Student: The target is a cupin type-2 domain-containing protein from Pseudomonas, with this sequence: MKPSMLTPLFTALIALALQGCSNSASTVAIERKVLLQSSASWDSTPYTHYPYAEPQLSVLKLKIPANTQLPWHRHAMPNAAYVLSGELTIESKESGQVRRVKQGEAVAEMVNITHRGVTGEEPVELIVFYAGSEGIPLSE

The starting design is an 84-residue minibinder: SAQFRAEVATLREIGIKHQRGKKATIEALEAEKGRLLTPEEVEAVYEPYKAQLVKDAAGVEDPKLKKDLVYQFGLIRKNLQARN

Predicted starting complex, target first:
Amino acid sequence: MKPSMLTPLFTALIALALQGCSNSASTVAIERKVLLQSSASWDSTPYTHYPYAEPQLSVLKLKIPANTQLPWHRHAMPNAAYVLSGELTIESKESGQVRRVKQGEAVAEMVNITHRGVTGEEPVELIVFYAGSEGIPLSE
Amino acid sequence: SAQFRAEVATLREIGIKHQRGKKATIEALEAEKGRLLTPEEVEAVYEPYKAQLVKDAAGVEDPKLKKDLVYQFGLIRKNLQARN
């Protein structure tokens, strides 16, 4: 008893020869990275509330020279910074605590606590966002 | 807490109301005079608005929240007085 092995080989070869490949294009997905989400400033002091006046947002771009100690100051509203280049050191006057913020990092800034920014041998460029109010100065 | 959020909302309404009233009064006086008010003139407008703001906030129990309201209202006054 011989098995019949007449496969239609001709049909299979024709089918394979006719298919082209399409390039798979990668779909650009939205990339999401949380840089900051906090209910407290970097020293763990809780935020309590936003200002009691009409909302007014501010976004500043700051360029701070190397080897600089900014004046001691404070803010009456929640604010956050993002370092575009260099490394910023934030110093609390009362506690002496420090926080270093590197390029690509964000920081939850202090509210009603006296502090300053300090730069080392490299200049610092940063964006600062203030969740402020009309008529309240950004710093004092 | 729900009480905390309600008191913050109440103080915000009070703060916005009096800041808007004070701003409008100052702008009207400046338009009439053709100049910015002096620090003393700003103070004279500020005092009755502060008094009413404190009075309106009297029903809020949390003393720290009320203190912050008065402090922020005073910062707005100082900012106006620093203009050139």

Where do they meet?

Tutor: On target loops, around His49 to Glu54 and Glu134 to Glu140. The binder's first and third helices gather Leu11, Arg12, Leu69 and Gln72 around target Tyr52, while its Arg20 and Lys23 pair with target Glu54 and Glu134. Every structure and outcome here is computed, with nothing measured in a lab.

Student: Is L11F with L69R predicted to improve on the start?

Tutor: No, it is a large step backward. Both binder leucines rest against target Tyr52, and with the swaps no reliable complex emerges. Extra bulk or a buried charge may disrupt the ring's nonpolar surroundings.

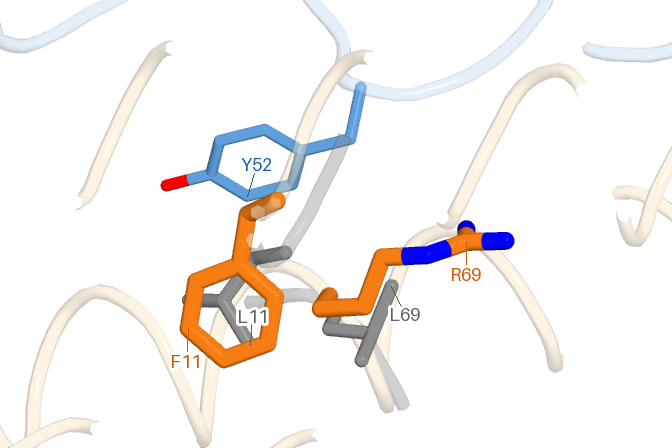
L11F and L69R beside target Tyr52, with old side chains gray, new ones orange and target residues blue. These views use one predicted model apiece and draw its polar contacts as dashes; a bond that most other predictions lack is treated as absent in the text.

Student: Would L75Y tighten or loosen the modelled grip?

Tutor: Loosen it. Leu75, on the binder's third helix, lies against target Glu140, and tyrosine leaves the binder's placement uncertain. A larger, rigid ring may fit poorly there.

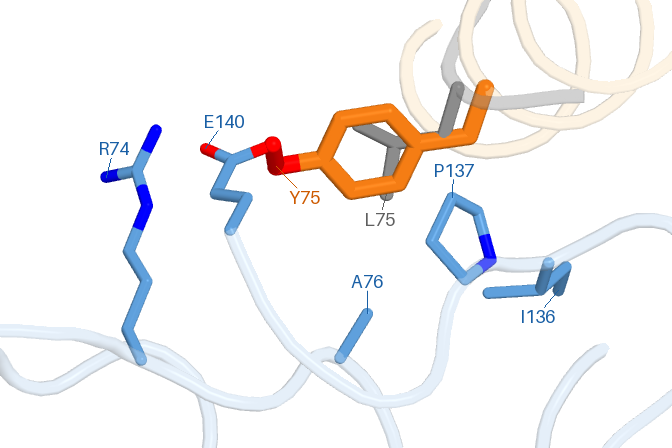
L75Y near target Ile136, Pro137 and Glu140.

Student: Is F4L with L65F expected to help or hurt?

Tutor: Neither. Binder position 4 gives up a glancing touch on target Thr48, while position 65 trades a backbone hydrogen bond to target Tyr52 for packing on His49. These changes may offset each other, and the starting design stays.

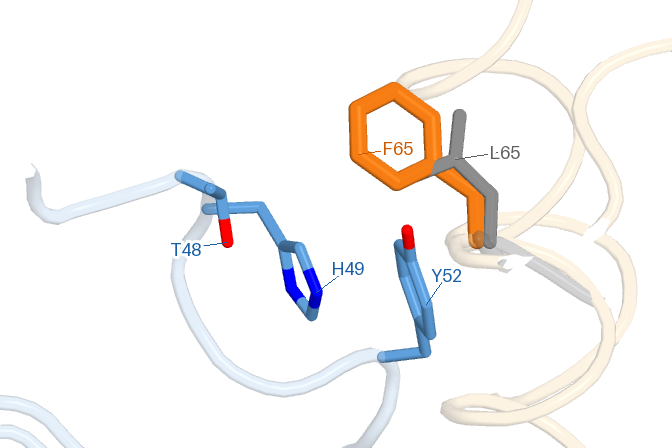
L65F with target Thr48, His49 and Tyr52.

Student: Summarise the predicted binding consequence of Q52E with Y71R.

Tutor: Enhanced binding, so both swaps carry forward. On the third helix, binder Tyr71 hydrogen-bonds to target Glu140. Arginine makes that a salt bridge and adds a hydrogen bond to target Asn112, though it nears the target's positive Arg74. Binder Phe4 and Leu65 also gain packing. Binder position 52 makes no lasting contact, but neither swap is tested alone.

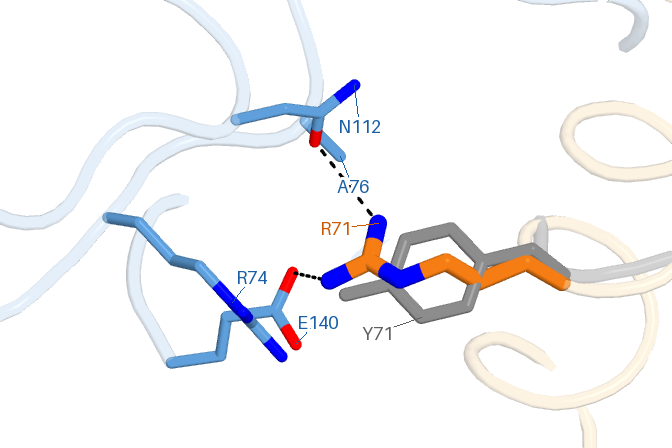
Y71R among target Arg74, Asn112 and Glu140.

Student: Tag the prediction for I16W with I76W: better, worse or tie.

Tutor: Worse, by far. Binder Ile16 sits against target Ala53 and Glu54, and binder Ile76 against target Gly135 and Ile136. The tryptophans yield no dependable arrangement, perhaps because these loops lie too close for such large rings.

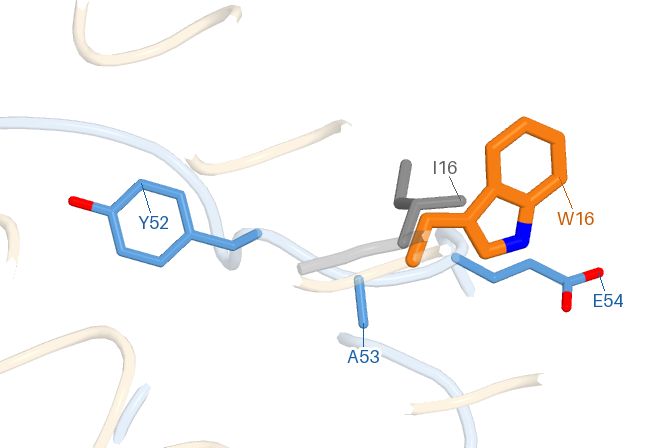
I16W beside target Tyr52, Ala53 and Glu54.

Student: Relative to the best design so far, would L69M with R71S be expected to raise or lower binding?

Tutor: Lower it, most likely. Binder Met69 still meets target Tyr52, but the short Ser71 loses arginine's links to target Asn112 and Glu140. Binder Leu65 also loses its backbone hydrogen bond. Either swap could be responsible.

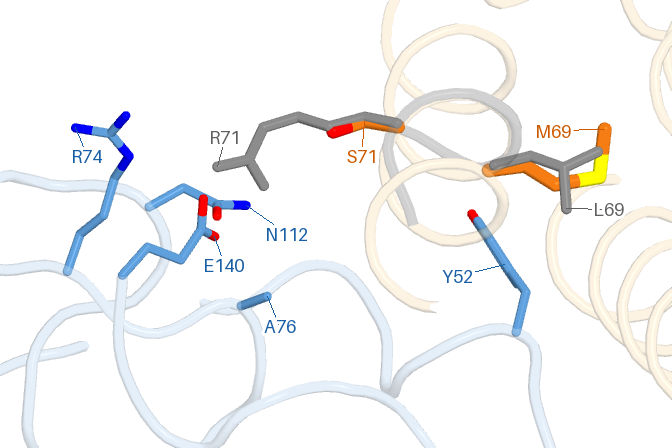
R71S and L69M with target Tyr52, Asn112 and Glu140.

Student: Is R20K with L65G a predicted improvement?

Tutor: No, a step backward. Binder Lys20 keeps arginine's salt bridge to target Glu54, but Gly65 loses leucine's packing on target His49, and first-helix contacts fall away too. Glycine, which lacks a side chain and tends to destabilise helices, is the likelier cause.

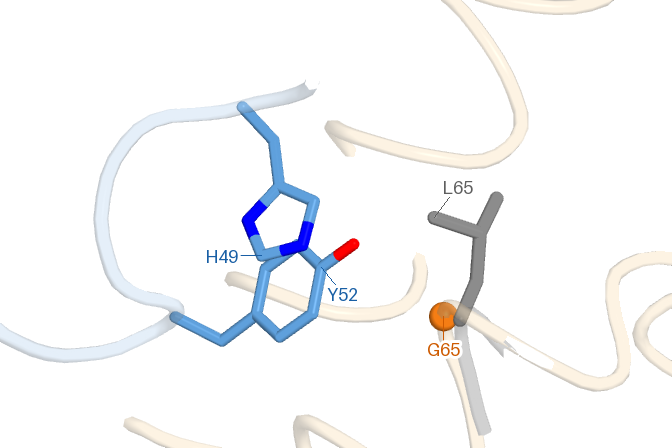
L65G near target His49 and Tyr52.

Student: Would R12A with D62N tighten or loosen the predicted hold?

Tutor: Loosen it. Binder Arg12 lays its long side chain against target Tyr52, which alanine hardly reaches. Position 62, in a binder loop, stays off the target either way. Lost cover for the ring is plausible, though D62N could act indirectly.

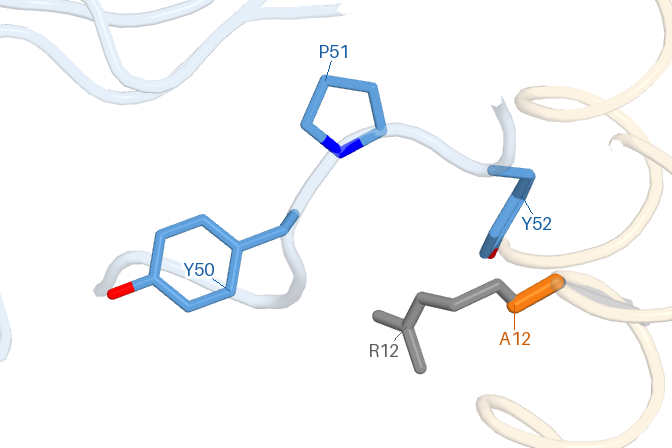
R12A beside target Tyr50, Pro51 and Tyr52.

Student: Does G15I with Q72L help or hurt in the prediction?

Tutor: It hurts badly, leaving no trustworthy placement. Binder Gln72 touches target Pro51, Tyr52 and Ile136 and hydrogen-bonds to the Tyr52 backbone, which leucine's side chain cannot do. Binder Gly15 just grazes that tyrosine, so isoleucine may also crowd it.

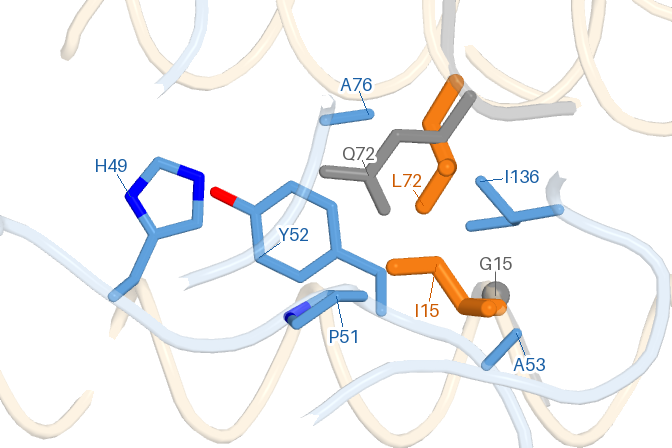
Q72L and G15I laid onto the earlier design's pose, with target Pro51, Tyr52 and Ile136.

Student: What is the computed consequence of Q72N for binding?

Tutor: Enhanced binding, and the swap is kept. Binder Asn72 no longer presses on target Tyr52, yet retains the bond to its backbone and the packing on Pro51 and Ile136. Binder Gln19 gains hydrogen bonds to the target backbone at Glu54 and Glu134, although binder Ile16 and Leu65 lose theirs to Tyr52. The shorter amide may let the helices settle more favorably.

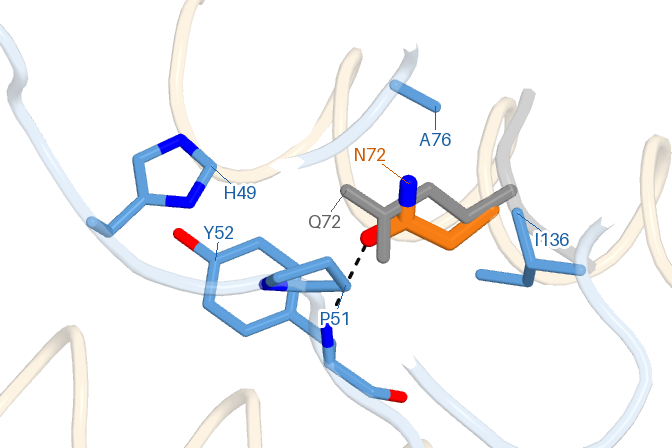
Q72N among target Pro51, Tyr52 and Ile136.

Student: Is L65W predicted to be better, worse or a tie?

Tutor: Worse. Tryptophan touches target His49 as leucine does, but binder Phe4 and Val8 lose their contacts with target Thr48 and His49. The big ring may nudge the first helix away.

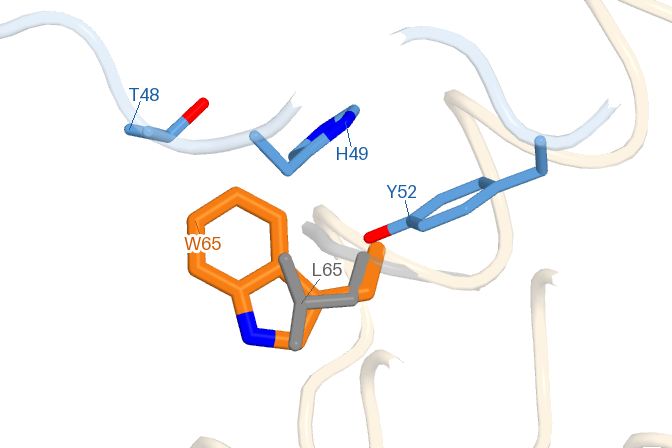
L65W with target Thr48, His49 and Tyr52.

Student: Would F4L with L11V raise or lower expected binding?

Tutor: Lower it sharply, most likely. Binder Phe4 and Leu11 cover target Thr48 and Tyr52, and the smaller pair gives no convincing complex. Since F4L appears in an earlier tie, suspicion falls on valine, which is shorter than leucine and less suited to helices.

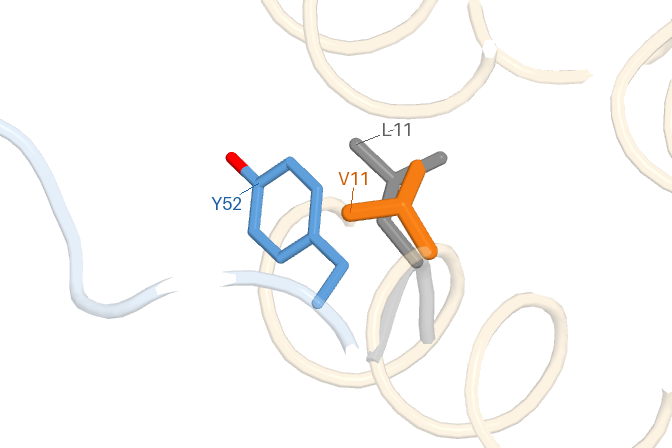
L11V beside target Tyr52.

Student: Is the candidate with K22M and R71E predicted to beat the best design so far?

Tutor: Yes, it is an improvement, and both swaps stay. Binder Glu71 gives up arginine's bonds to target Asn112 and Glu140, and binder position 22 has no stable contact before or after. Relief of repulsion from target Arg74 might contribute, but serine also removes that charge and its candidate fares worse. The contacts don't explain this gain.

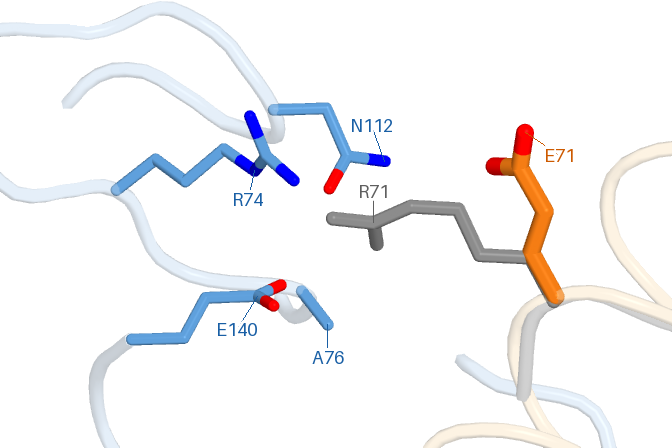
R71E with target Arg74, Asn112 and Glu140.

Student: Would L75R with I76Y tighten or loosen the computed grip?

Tutor: Loosen it greatly. Binder Leu75 and Ile76 both lean on target Ile136, and their replacements leave the docking unresolved. That nonpolar side chain probably suits compact aliphatic partners better than a charge and a broad ring.

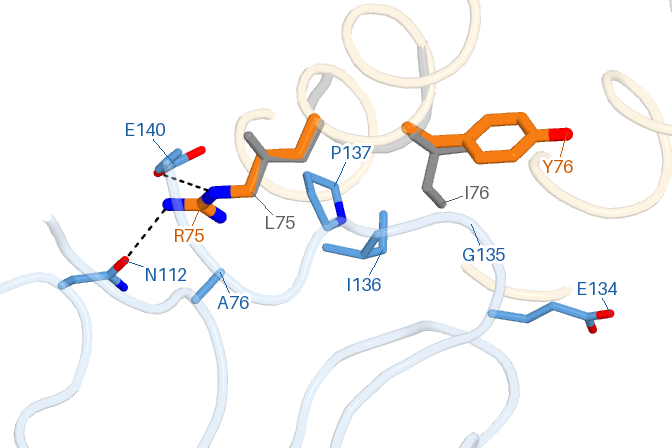
L75R and I76Y near target Gly135, Ile136 and Glu140.

Student: Is N72Y expected to help or hurt?

Tutor: It hurts. Binder Tyr72 adds packing on target His49 and Tyr52 but forfeits asparagine's hydrogen bond to the Tyr52 backbone, and binder Phe4 leaves target Thr48. A well-placed amide seems to matter more here than added surface.

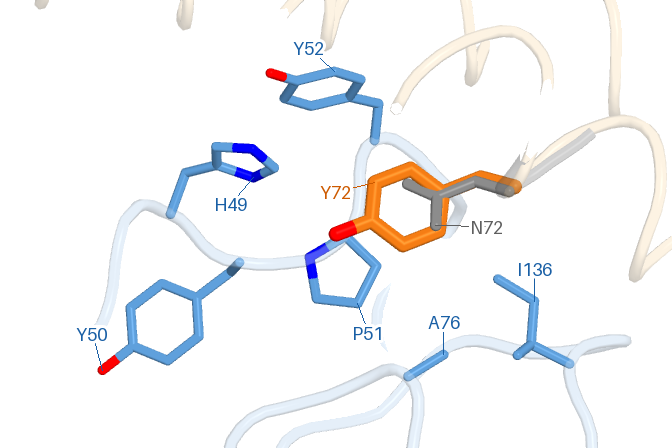
N72Y among target His49, Pro51, Tyr52 and Ile136.

Student: Summarise the modelled effect of E13R with G15F.

Tutor: Greatly reduced binding. Binder position 13 stays clear of the target, while Phe15 presses on target Tyr52 and Ala53, where glycine makes almost no contact. Binder Gln19 loses its Ala53 contact and its bond to target Glu54, and Asn72 leaves target Pro51. The ring may act as a wedge.

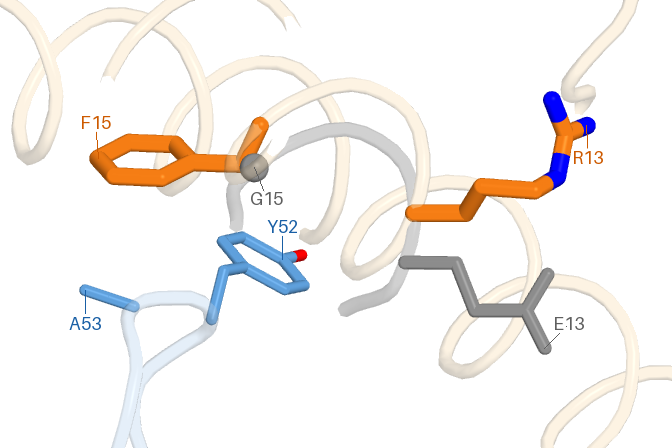
G15F and E13R with target Tyr52 and Ala53.

Student: Better, worse or tie: what is predicted for R20Y with D68Y?

Tutor: Much worse. Binder Arg20 forms a salt bridge with target Glu54, and binder Asp68 hydrogen-bonds to target His49. With the tyrosines, no credible binding mode appears. Neutral rings probably cannot replace those polar pairings, though each swap's share is unknown.

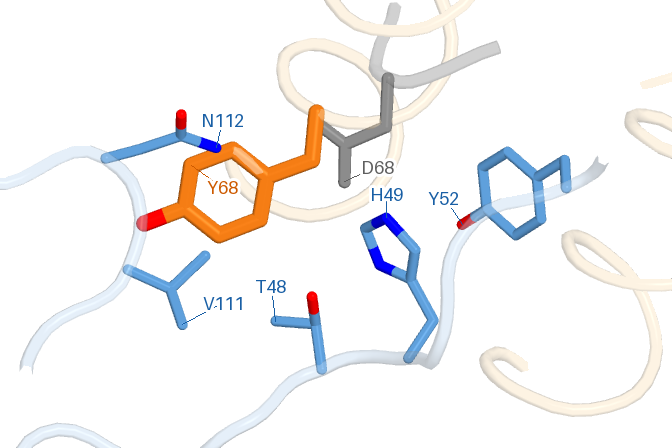
D68Y near target Thr48, His49 and Tyr52.

Student: Would N72D with I76V be expected to raise or lower binding?

Tutor: Lower it a great deal, most likely. Both positions keep their contacts, including those with target Ile136, so the size of the drop is hard to explain locally. Elsewhere, binder Asn79 loses its hydrogen bond to target Gly135, and binder Gln19 and Leu75 lose some packing. Burying aspartate's charge could be costly.

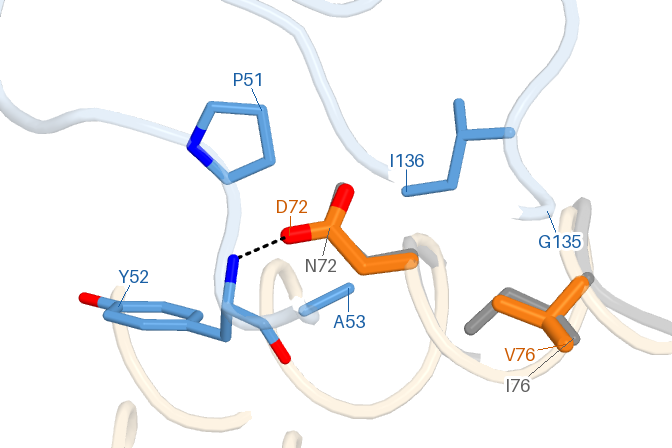
N72D and I76V with target Pro51, Tyr52 and Ile136.

Student: Is G15F with N72Q predicted to be an improvement?

Tutor: No, a big step backward. Binder Gln72 preserves the bond to the target's Tyr52 backbone, and Phe15 again meets target Tyr52 and Ala53, but binder Phe4, Val8 and Ile16 lose packing. Both candidates carrying Phe15 fare badly, which suggests crowding, although this one also undoes the favorable Q72N.

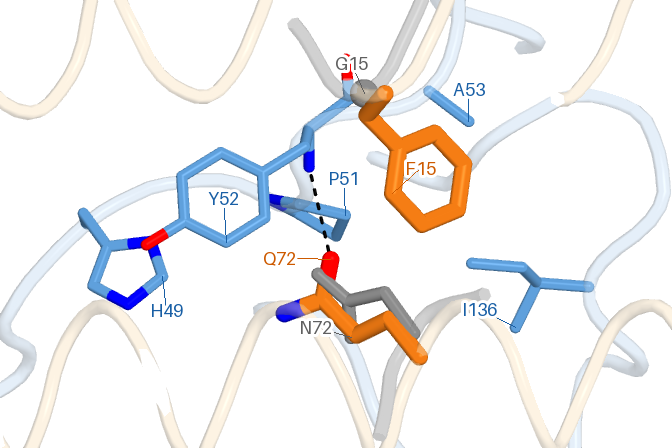
N72Q and G15F beside target Pro51, Tyr52, Ala53 and Ile136.

Student: Which design comes out best overall?

Tutor: The one carrying K22M, Q52E, Y71E and Q72N. It is predicted to be far better than the start, with a confidently modelled interface: SAQFRAEVATLREIGIKHQRGMKATIEALEAEKGRLLTPEEVEAVYEPYKAELVKDAAGVEDPKLKKDLVENFGLIRKNLQARN

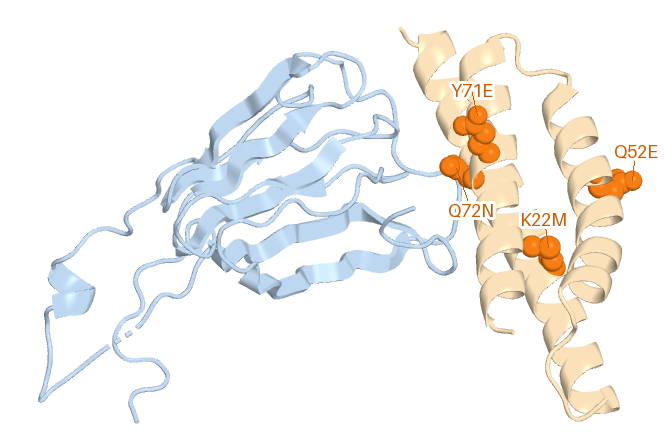
The whole final complex, with the target pale blue, the binder pale orange and side chains that differ from the start as orange spheres.

Student: What does this target want from a binder?

Tutor: The predictions favor moderate nonpolar side chains against its loops: binder Leu11 and Leu69 on target Tyr52, Ile16 on target Ala53 and Glu54, and Leu75 and Ile76 on target Ile136. Binder Phe4 and Val8 cover target Thr48 and His49.

They also favor neutral amides that bond to the target's backbone. Binder Asn72 has the clearest support, with Gln19 and Asn79 making similar bonds. Binder Arg20 and Lys23 supply positive partners for target Glu54 and Glu134, and Asp68 bonds to target His49. Binder position 71 needs no salt bridge.

Most swaps come in pairs, so individual blame is tentative, but the predictions argue against bulky residues at binder positions 15, 16, 75 and 76, glycine or tryptophan at 65, and giving up the amide at 72.